# A nanobody against the HicB antitoxin of Piscirickettsia salmonis

The surface this nanobody covers on the type II toxin-antitoxin HicB family antitoxin of *Piscirickettsia salmonis* is a strand edge and the helix beside it. The strand offers backbone hydrogen bonds, while the helix mixes hydrophobic and charged side chains. CDR3 lies along both, and CDR2 rests on the adjoining sheet.

Target sequence: MLRYKGYAAVVNFDDHDKILHGEILNIRDMVTFECEDLQGIELAFHNAVDDYVAMCKEKGRTPNKPYSGTTNLRLGTVLHEMCALAAAENDQSLNDWIIQQLNNSLHEHNNASKS

Starting nanobody: QVQLQESGGGLVQAGGSLRLSCAASGSSFSSYIFGWYRQAPGKEREFVAGISSGGRTYYADSVKGRFTISRDNAKNTVYLQMNSLKPEDTAVYYCAVNPRYSGGVFSNLDGWYFYWGQGTQVTVSS

Structure prediction before any mutation:
Amino acid sequence: MLRYKGYAAVVNFDDHDKILHGEILNIRDMVTFECEDLQGIELAFHNAVDDYVAMCKEKGRTPNKPYSGTTNLRLGTVLHEMCALAAAENDQSLNDWIIQQLNNSLHEHNNASKS
Amino acid sequence: QVQLQESGGGLVQAGGSLRLSCAASGSSFSSYIFGWYRQAPGKEREFVAGISSGGRTYYADSVKGRFTISRDNAKNTVYLQMNSLKPEDTAVYYCAVNPRYSGGVFSNLDGWYFYWGQGTQVTVSS
């Protein structure tokens, strides 16, 4: 698996055309890359990411990212109140308090992959 | 800066074949990425097929196995061979080009392409 600037890809070999190729993973947009040899395939991947980001910028479009770091949560009124009160008791914003709880929960699982 | 002219559209019966051509101007045809898109009345424009500078081809699921994209660098022309045509293939077909590609990169985003042809009508009767 290749990684660059927050993107990832898996490389495959097409034995009919004798070419290495891959696609950027976990984004909605299709961005692929190819190279004839192993020495060039990582550069082809880096170029694909850089070209994608540059083209998005030129078209006034935000590049798709696998994970933005932001999500919307529907807590419901009861849980929302309970979390807000707990955050206030700890001199934290609601957002920071929730992030801390999520981090605590993930550390209990020893940061190991759930797969 | 790159001009595209589609040709080869027309009326054909279901099950028939057509070959679309896209003549491109420009000094670096062999390095360009091309795509074919289509737009039916009342629908959004959709990706049909694409070809990288290295010649790798990409297809929408709806046309895979029936359509073939190819390029002839000596004639500065991209082709779309359409076989086993269905009434739902009826649309205006557009050729599109990205002349700024780094070697081996392809995308099917319609915003990826800088220049577009005027379109050619394909009508498939039942």
């Amino acid at each position: 698996m290749l990684r660059y600037k927050g993107y990832a890809a898996v490389v495959n070999f097409d034995d009919h055309d004798k070419i290495l190729h891959g696609e950027i993973l976990n984004i909605r947009d299709m961005v692929t890359f190819e190279c004839e040899d192993l020495q060039g395939i990582e550069l082809a991947f880096h170029n694909a990411v850089d070209d994608y980001v540059a083209m998005c910028k030129e078209k006034g479009r935000t590049p798709n990212k696998p994970y933005s770091g932001t999500t919307n949560l529907r807590l419901g009124t009861v849980l929302h109140e309970m979390c807000a009160l707990a955050a206030a008791e700890n001199d934290q914003s609601l957002n920071d308090w929730i992030i801390q709880q999520l981090n605590n929960s993930l550390h209990e699982h020893n940061n190991a992959s759930k797969s | 800066q790159v001009q595209l002219q589609e040709s080869g559209g027309g009326l054909v019966q279901a099950g028939g074949s057509l070959r679309l051509s896209c003549a491109a101007s420009g000094s670096s045809f062999s390095s360009y990425i091309f795509g074919w898109y289509r737009q039916a009345p009342g629908k959004e424009r959709e990706f049909v097929a694409g070809i990288s500078s290295g010649g790798r081809t990409y297809y929408a699921d709806s046309v895979k196995g029936r359509f073939t994209i190819s390029r002839d660098n000596a004639k500065n022309t991209v082709y779309l061979q359409m076989n086993s045509l269905k009434p739902e293939d009826t649309a205006v077909y557009y050729c599109a080009v990205n002349p700024r590609y780094s070697g081996g990169v392809f995308s099917n985003l319609d915003g990826w392409y800088f220049y577009w042809g005027q379109g050619t009508q394909v009508t498939v009767s039942s």

Every structure and binding effect described here is computed, not measured. Numbering is sequential along each chain and follows no antibody scheme. Each mutant is made from, and compared with, the best design so far, called the parent.

## 1. G104A, G111F, Y113K

The CDR3 edits G104A, G111F and Y113K reduce predicted binding. In the parent, G104 pairs its backbone with target E34, G111 grazes target K59, and Y113 has no stable partner. The mutant cannot be placed reliably, so the cause is unclear.

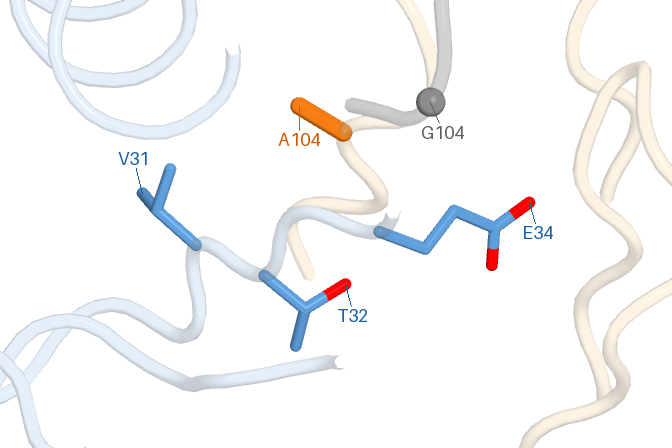
G104A laid onto the parent's pose near target V31, T32 and E34, with the old side chain gray, the new one orange and target residues blue. These views use one predicted model apiece and draw its polar contacts as dashes; some don't hold up in repeat predictions, and the text doesn't count them.

## 2. S52F, S107Q, L109M

With S52F, S107Q and L109M, the mutant scores far below the parent. Binder S52 normally hydrogen-bonds to target E34, S107 to the backbone of target M30, and L109 lies against target D29, Y52 and R61. Larger residues may not fit where the serines sit, but there is no dependable pose to check.

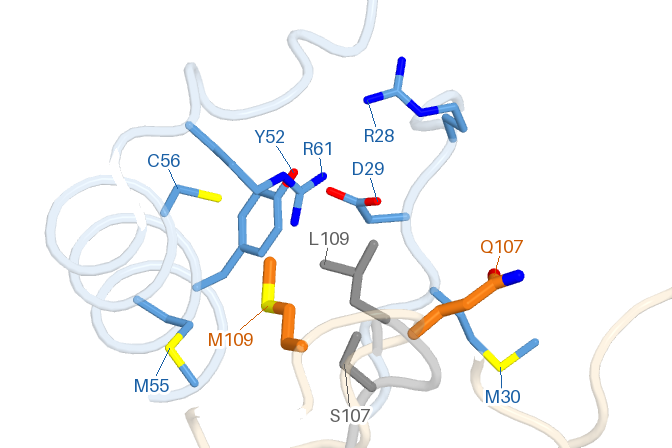
L109M and S107Q among target D29, M30, Y52 and R61.

## 3. S52R, G54H, N108Y

Combining S52R, G54H and N108Y reduces predicted binding. The edits enlarge two CDR2 residues beside target E34 and a CDR3 residue resting on target M30. Crowding is plausible, although no convincing complex emerges.

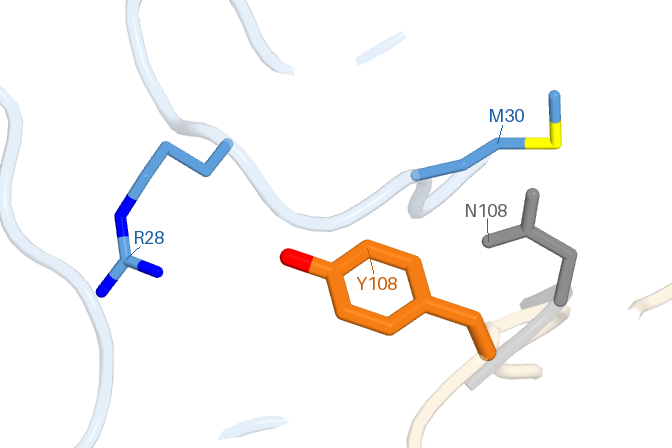
N108Y laid onto the parent's pose beside target R28 and M30.

## 4. Y113L

Y113L alone scores below the parent. This CDR3 tyrosine has no lasting contact with the target, yet the mutant's placement becomes uncertain. The contacts do not explain this; the ring may support the loop's own shape.

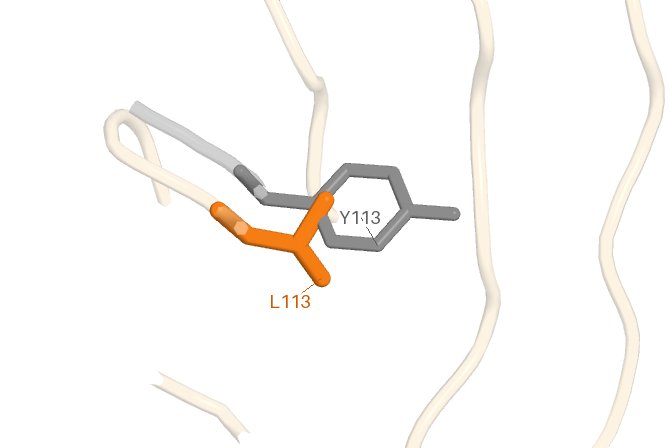
Y113L laid onto the parent's pose, with no target residue close enough to draw.

## 5. F114V

F114V leaves predicted binding essentially unchanged. Binder F114 leans on target K59 and valine loses that contact, suggesting it contributes little here. The starting design remains the parent.

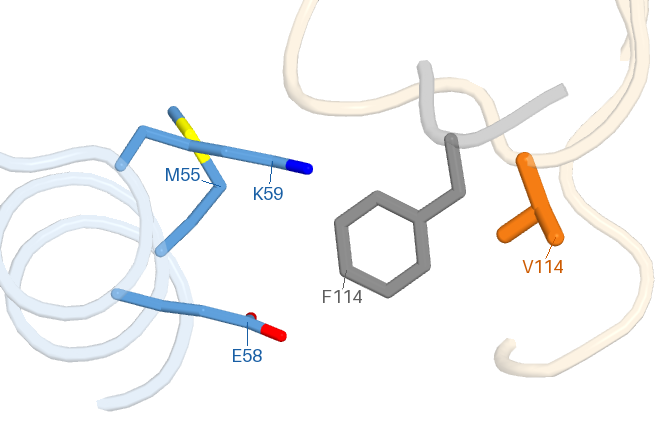
F114V near target M55, E58 and K59.

## 6. Y58K, V105P

Together, Y58K and V105P sharply reduce predicted binding. In the parent, Y58 both touches and hydrogen-bonds to target T32, while V105 sits on target A48. Lysine removes the ring and proline may distort the strand-pairing stretch of CDR3, but no trustworthy pose separates these effects.

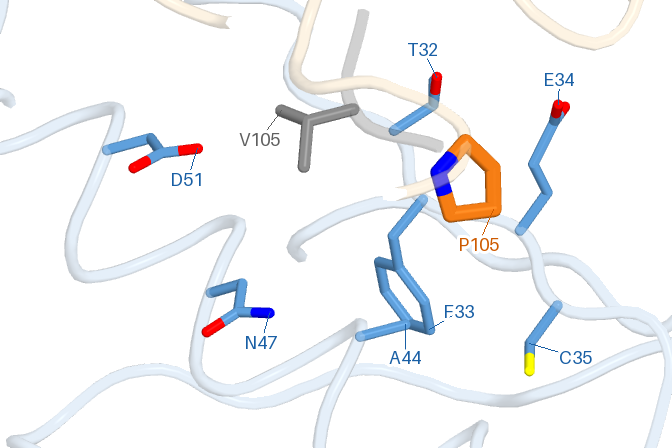
V105P laid onto the parent's pose near target T32, F33, A44 and N47.

## 7. L109Y

L109Y greatly improves predicted binding and is carried forward. Leucine at this CDR3 position touches target D29, Y52 and R61. Tyrosine keeps these and adds target M55, C56 and K59, although binder W112 comes off target Y52. The ring probably fits the space at the end of the helix more fully, with a hydroxyl suited to its polar rim.

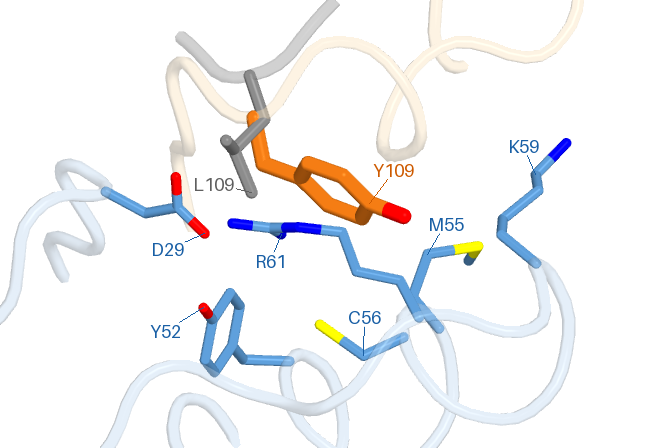
L109Y among target D29, Y52, M55, C56, K59 and R61.

## 8. F106L, N108E, Y109W

The mutant carrying F106L, N108E and Y109W scores far below the parent. L106 retains its contacts with target M30 and T32, but E108 loses the hydrogen bonds to the target M30 backbone, and W109 leaves target D29 and Y52. Binder Y58 and G104 also lose hydrogen bonds to the strand, so the damage looks distributed.

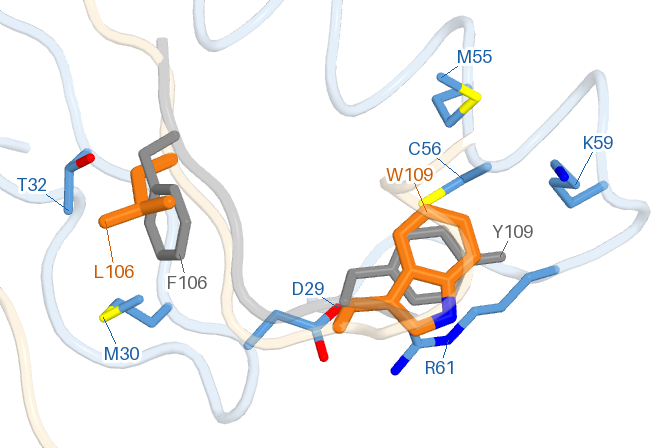
Y109W and F106L with target M30, T32, M55 and R61.

## 9. G103S

G103S strongly reduces predicted binding. The CDR3 glycine only brushes target E34, whereas serine settles on target A48 and the pose shifts. Binder V105 loses that alanine, G104 switches its backbone pairing from target E34 to T32, and Y58 loses its hydrogen bond. In this parent, serine seems to push the loop out of register.

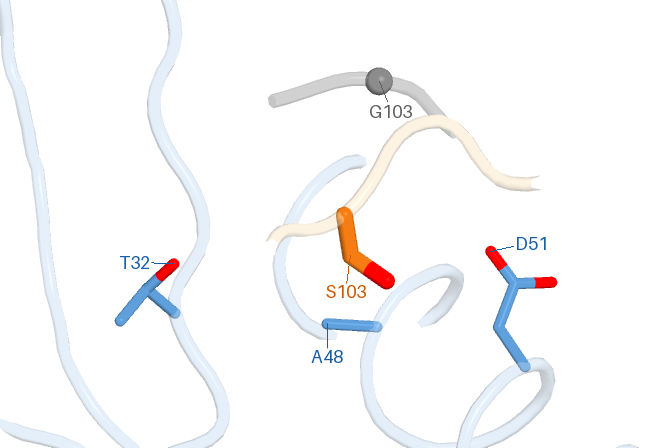
G103S near target T32, A48 and D51, with the parent laid onto the new pose.

## 10. P99E, Y101S

With P99E and Y101S, predicted binding is improved, and this mutant becomes the parent. Neither CDR3 position holds the target before or after. The backbones of binder G54 and G111 gain hydrogen bonds to target E34 and K59, respectively. Meanwhile R100 loses its salt bridge to target E58, G104 its pairing with target E34, and Y109 its contact with target Y52. This exchange does not clearly explain the gain, which may come through loop shape.

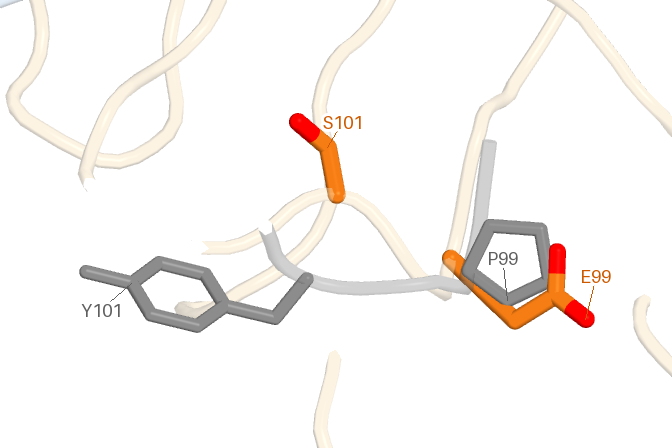
Y101S and P99E, with no target residue close enough to draw.

## 11. F114D

F114D scores far below the parent. The phenylalanine now rests on target M55, and aspartate gives this up while only skimming target K59. The pose shifts, taking binder V105 off target A48 and breaking the bond from Y58 to target T32. A charge without a firm partner is probably a poor trade for packing.

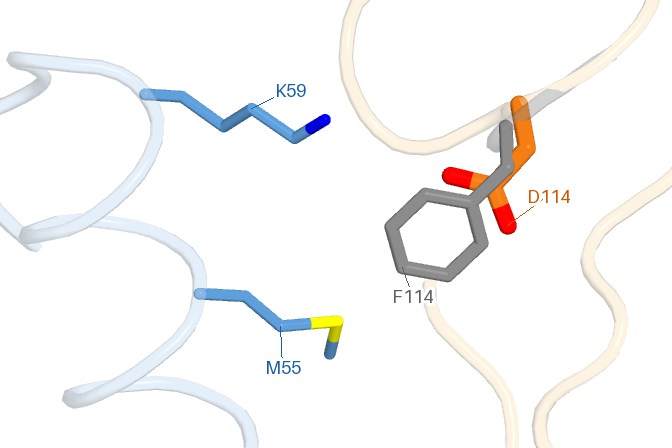
F114D beside target M55 and K59.

## 12. G54Y, G104V

After G54Y and G104V, predicted binding is greatly reduced. Y54 trades a backbone hydrogen bond to target E34 for packing against target I19, E34 and E36. V104, previously a loosely touching glycine, pairs with target T32, while binder F106 and N108 lose their backbone pairing. The added surface apparently cannot repay a disrupted strand.

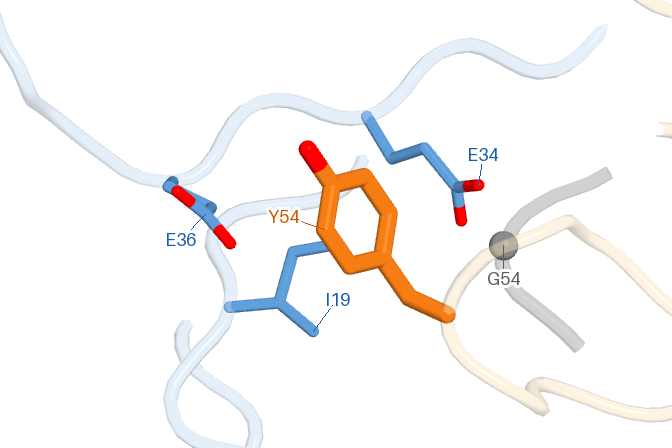
G54Y with target I19, E34 and E36.

## 13. S52R, Y109R, G111A

S52R, Y109R and G111A put the mutant far below the parent. In the parent, S52 bonds to target E34, Y109 lies against target C56 and R61, and the G111 backbone bonds to target K59. Those basic target residues could repel R109, but without a credible pose this is conjecture.

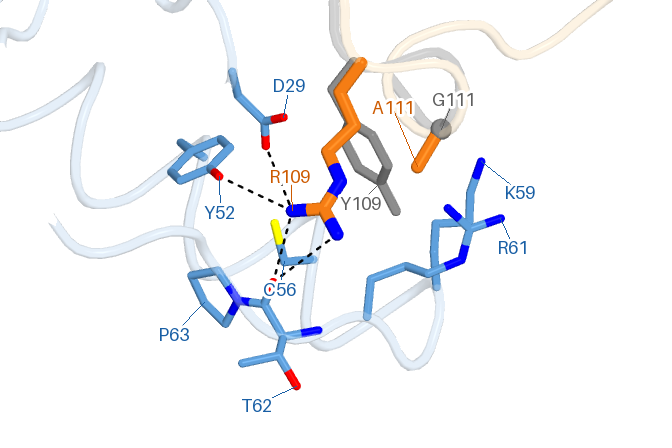
Y109R and G111A near target D29, C56, K59 and R61.

## 14. G54F, S102F, F106I

G54F, S102F and F106I reduce predicted binding. F54 covers target I19, E34 and E36 in place of a backbone hydrogen bond, F102 presses more closely on target D51, and I106 preserves the contacts with target M30 and T32. Binder Y58 and G111 also lose hydrogen bonds, which may outweigh the added packing.

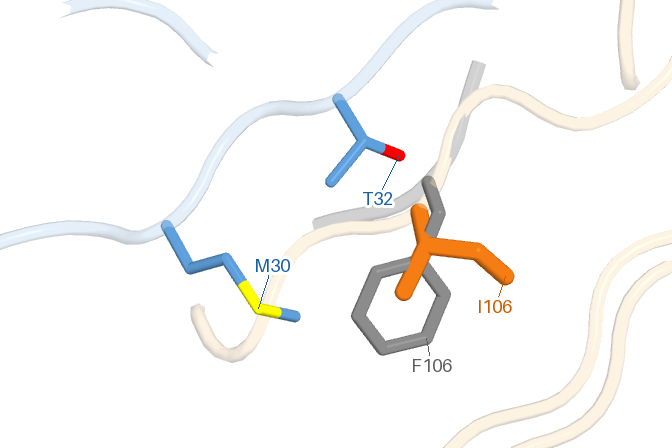
F106I beside target M30 and T32.

## 15. G54H, G104R, Y109N

With G54H, G104R and Y109N, predicted binding is about unchanged, and the parent stays. H54 hydrogen-bonds to target E34 and E36, while R104 pairs with the target E34 backbone and forms a salt bridge to target E36. N109 lacks tyrosine's contact with target C56 but bonds to target D29 and R61. These polar gains may offset lost packing, including that of binder F114 on target M55.

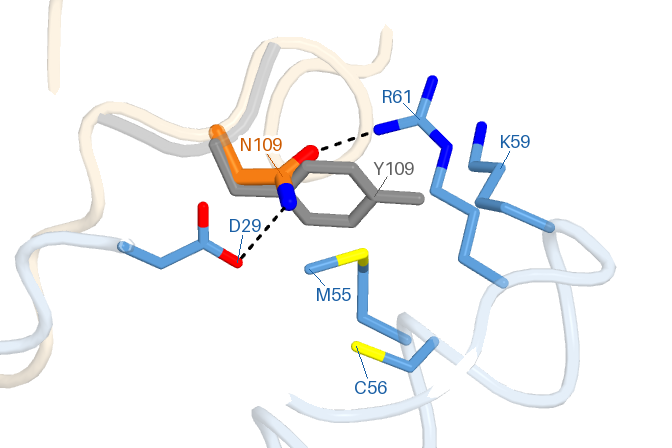
Y109N among target D29, M55, C56 and R61.

## 16. G103S, D110E, F114D

The combination of G103S, D110E and F114D scores above the parent and replaces it. Neither S103 nor E110 holds the target, but D114 exchanges packing on target M55 for a salt bridge to target K59. Binder R100 now covers target M55 and regains target E58, despite approaching the like charge of target K59.

G103S and F114D each greatly reduce predicted binding when tried alone. Together with D110E, they may allow a loop arrangement that gives the aspartate a partner, though no single edit can be credited.

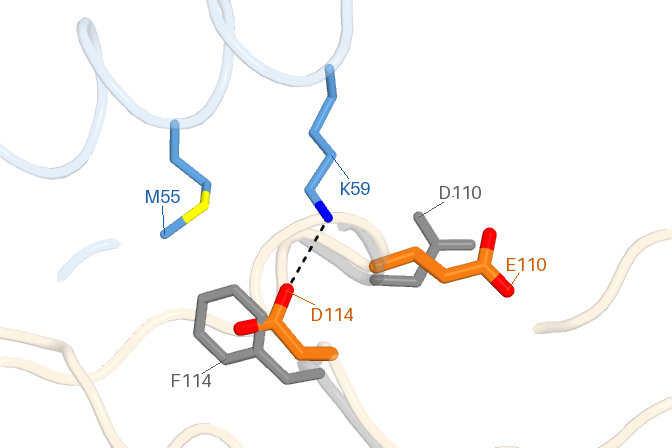
F114D and D110E near target M55 and K59.

## 17. Y58I, D114K

Y58I with D114K reduces predicted binding substantially. I58 keeps target M30 but loses target T32, having no hydroxyl to offer. K114 loses the salt bridge to target K59, which would be expected to repel it. The pose also shifts, separating binder R56 from target D14.

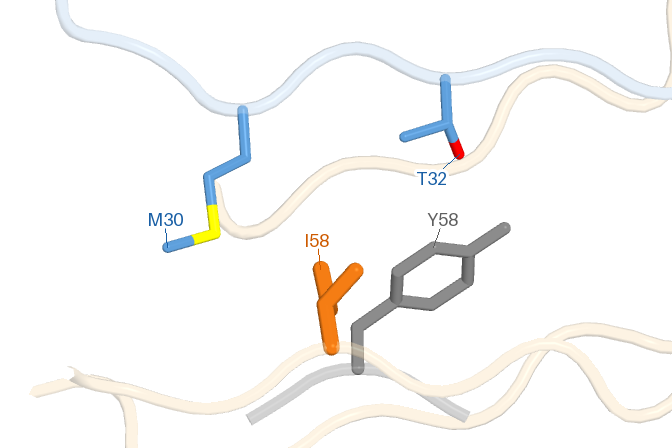
Y58I beside target M30 and T32.

## 18. R56H, G111D

The R56H and G111D mutant scores far below the parent. H56 reaches target D17, I19 and H21 but lacks arginine's salt bridge to target D14. D111, like the glycine, only grazes target M55 and K59. The missing bridge is a plausible cause, though replacing a flexible loop glycine could also matter.

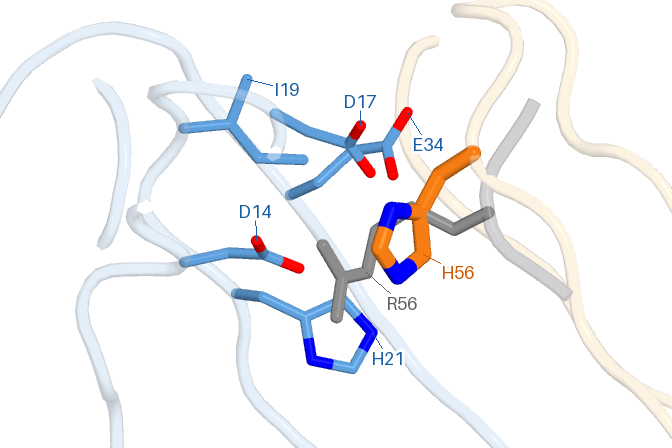
R56H among target D14, D17, I19, H21 and E34.

## The resulting design

The best design is mutant 16, which scores far above the start and has a confidently modelled interface. It carries P99E, Y101S, G103S, L109Y, D110E and F114D, all in CDR3.

Final sequence: QVQLQESGGGLVQAGGSLRLSCAASGSSFSSYIFGWYRQAPGKEREFVAGISSGGRTYYADSVKGRFTISRDNAKNTVYLQMNSLKPEDTAVYYCAVNERSSSGVFSNYEGWYDYWGQGTQVTVSS

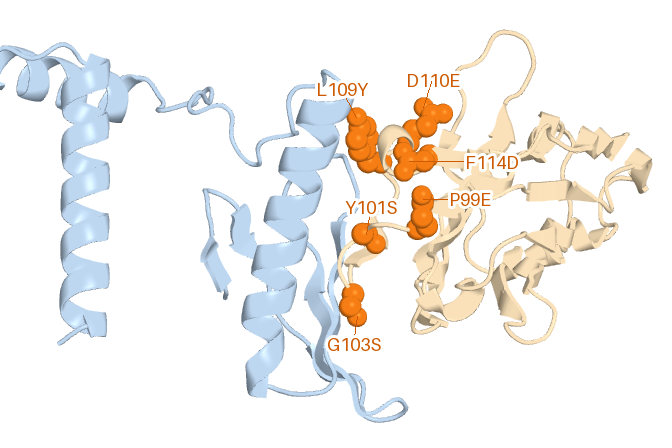
The whole final complex, with the target pale blue, the binder pale orange and side chains that differ from the start as orange spheres.

## What this target wants

The predictions favor a CDR3 that pairs with the target strand in register, with binder G104, F106 and N108 opposite target E34, T32 and M30. Along the helix, they favor hydrophobic packing from binder V105 and W112, and especially tyrosine at 109, the only edit that improves predicted binding on its own. Asparagine there is tolerated alongside other new polar contacts. Aspartate at binder 114 suits the site when it reaches target K59 and R100 covers target M55.

In CDR2, the favored designs keep a small hydrogen-bonding S52 at target E34, a long basic R56 at target D14, and the Y58 hydroxyl at target T32, a bond repeatedly lost in lower-scoring mutants.

The predictions argue against adding bulk at the expense of strand hydrogen bonds, shifting the loop's register, or assuming that a residue without contacts, such as binder Y113, is free to change.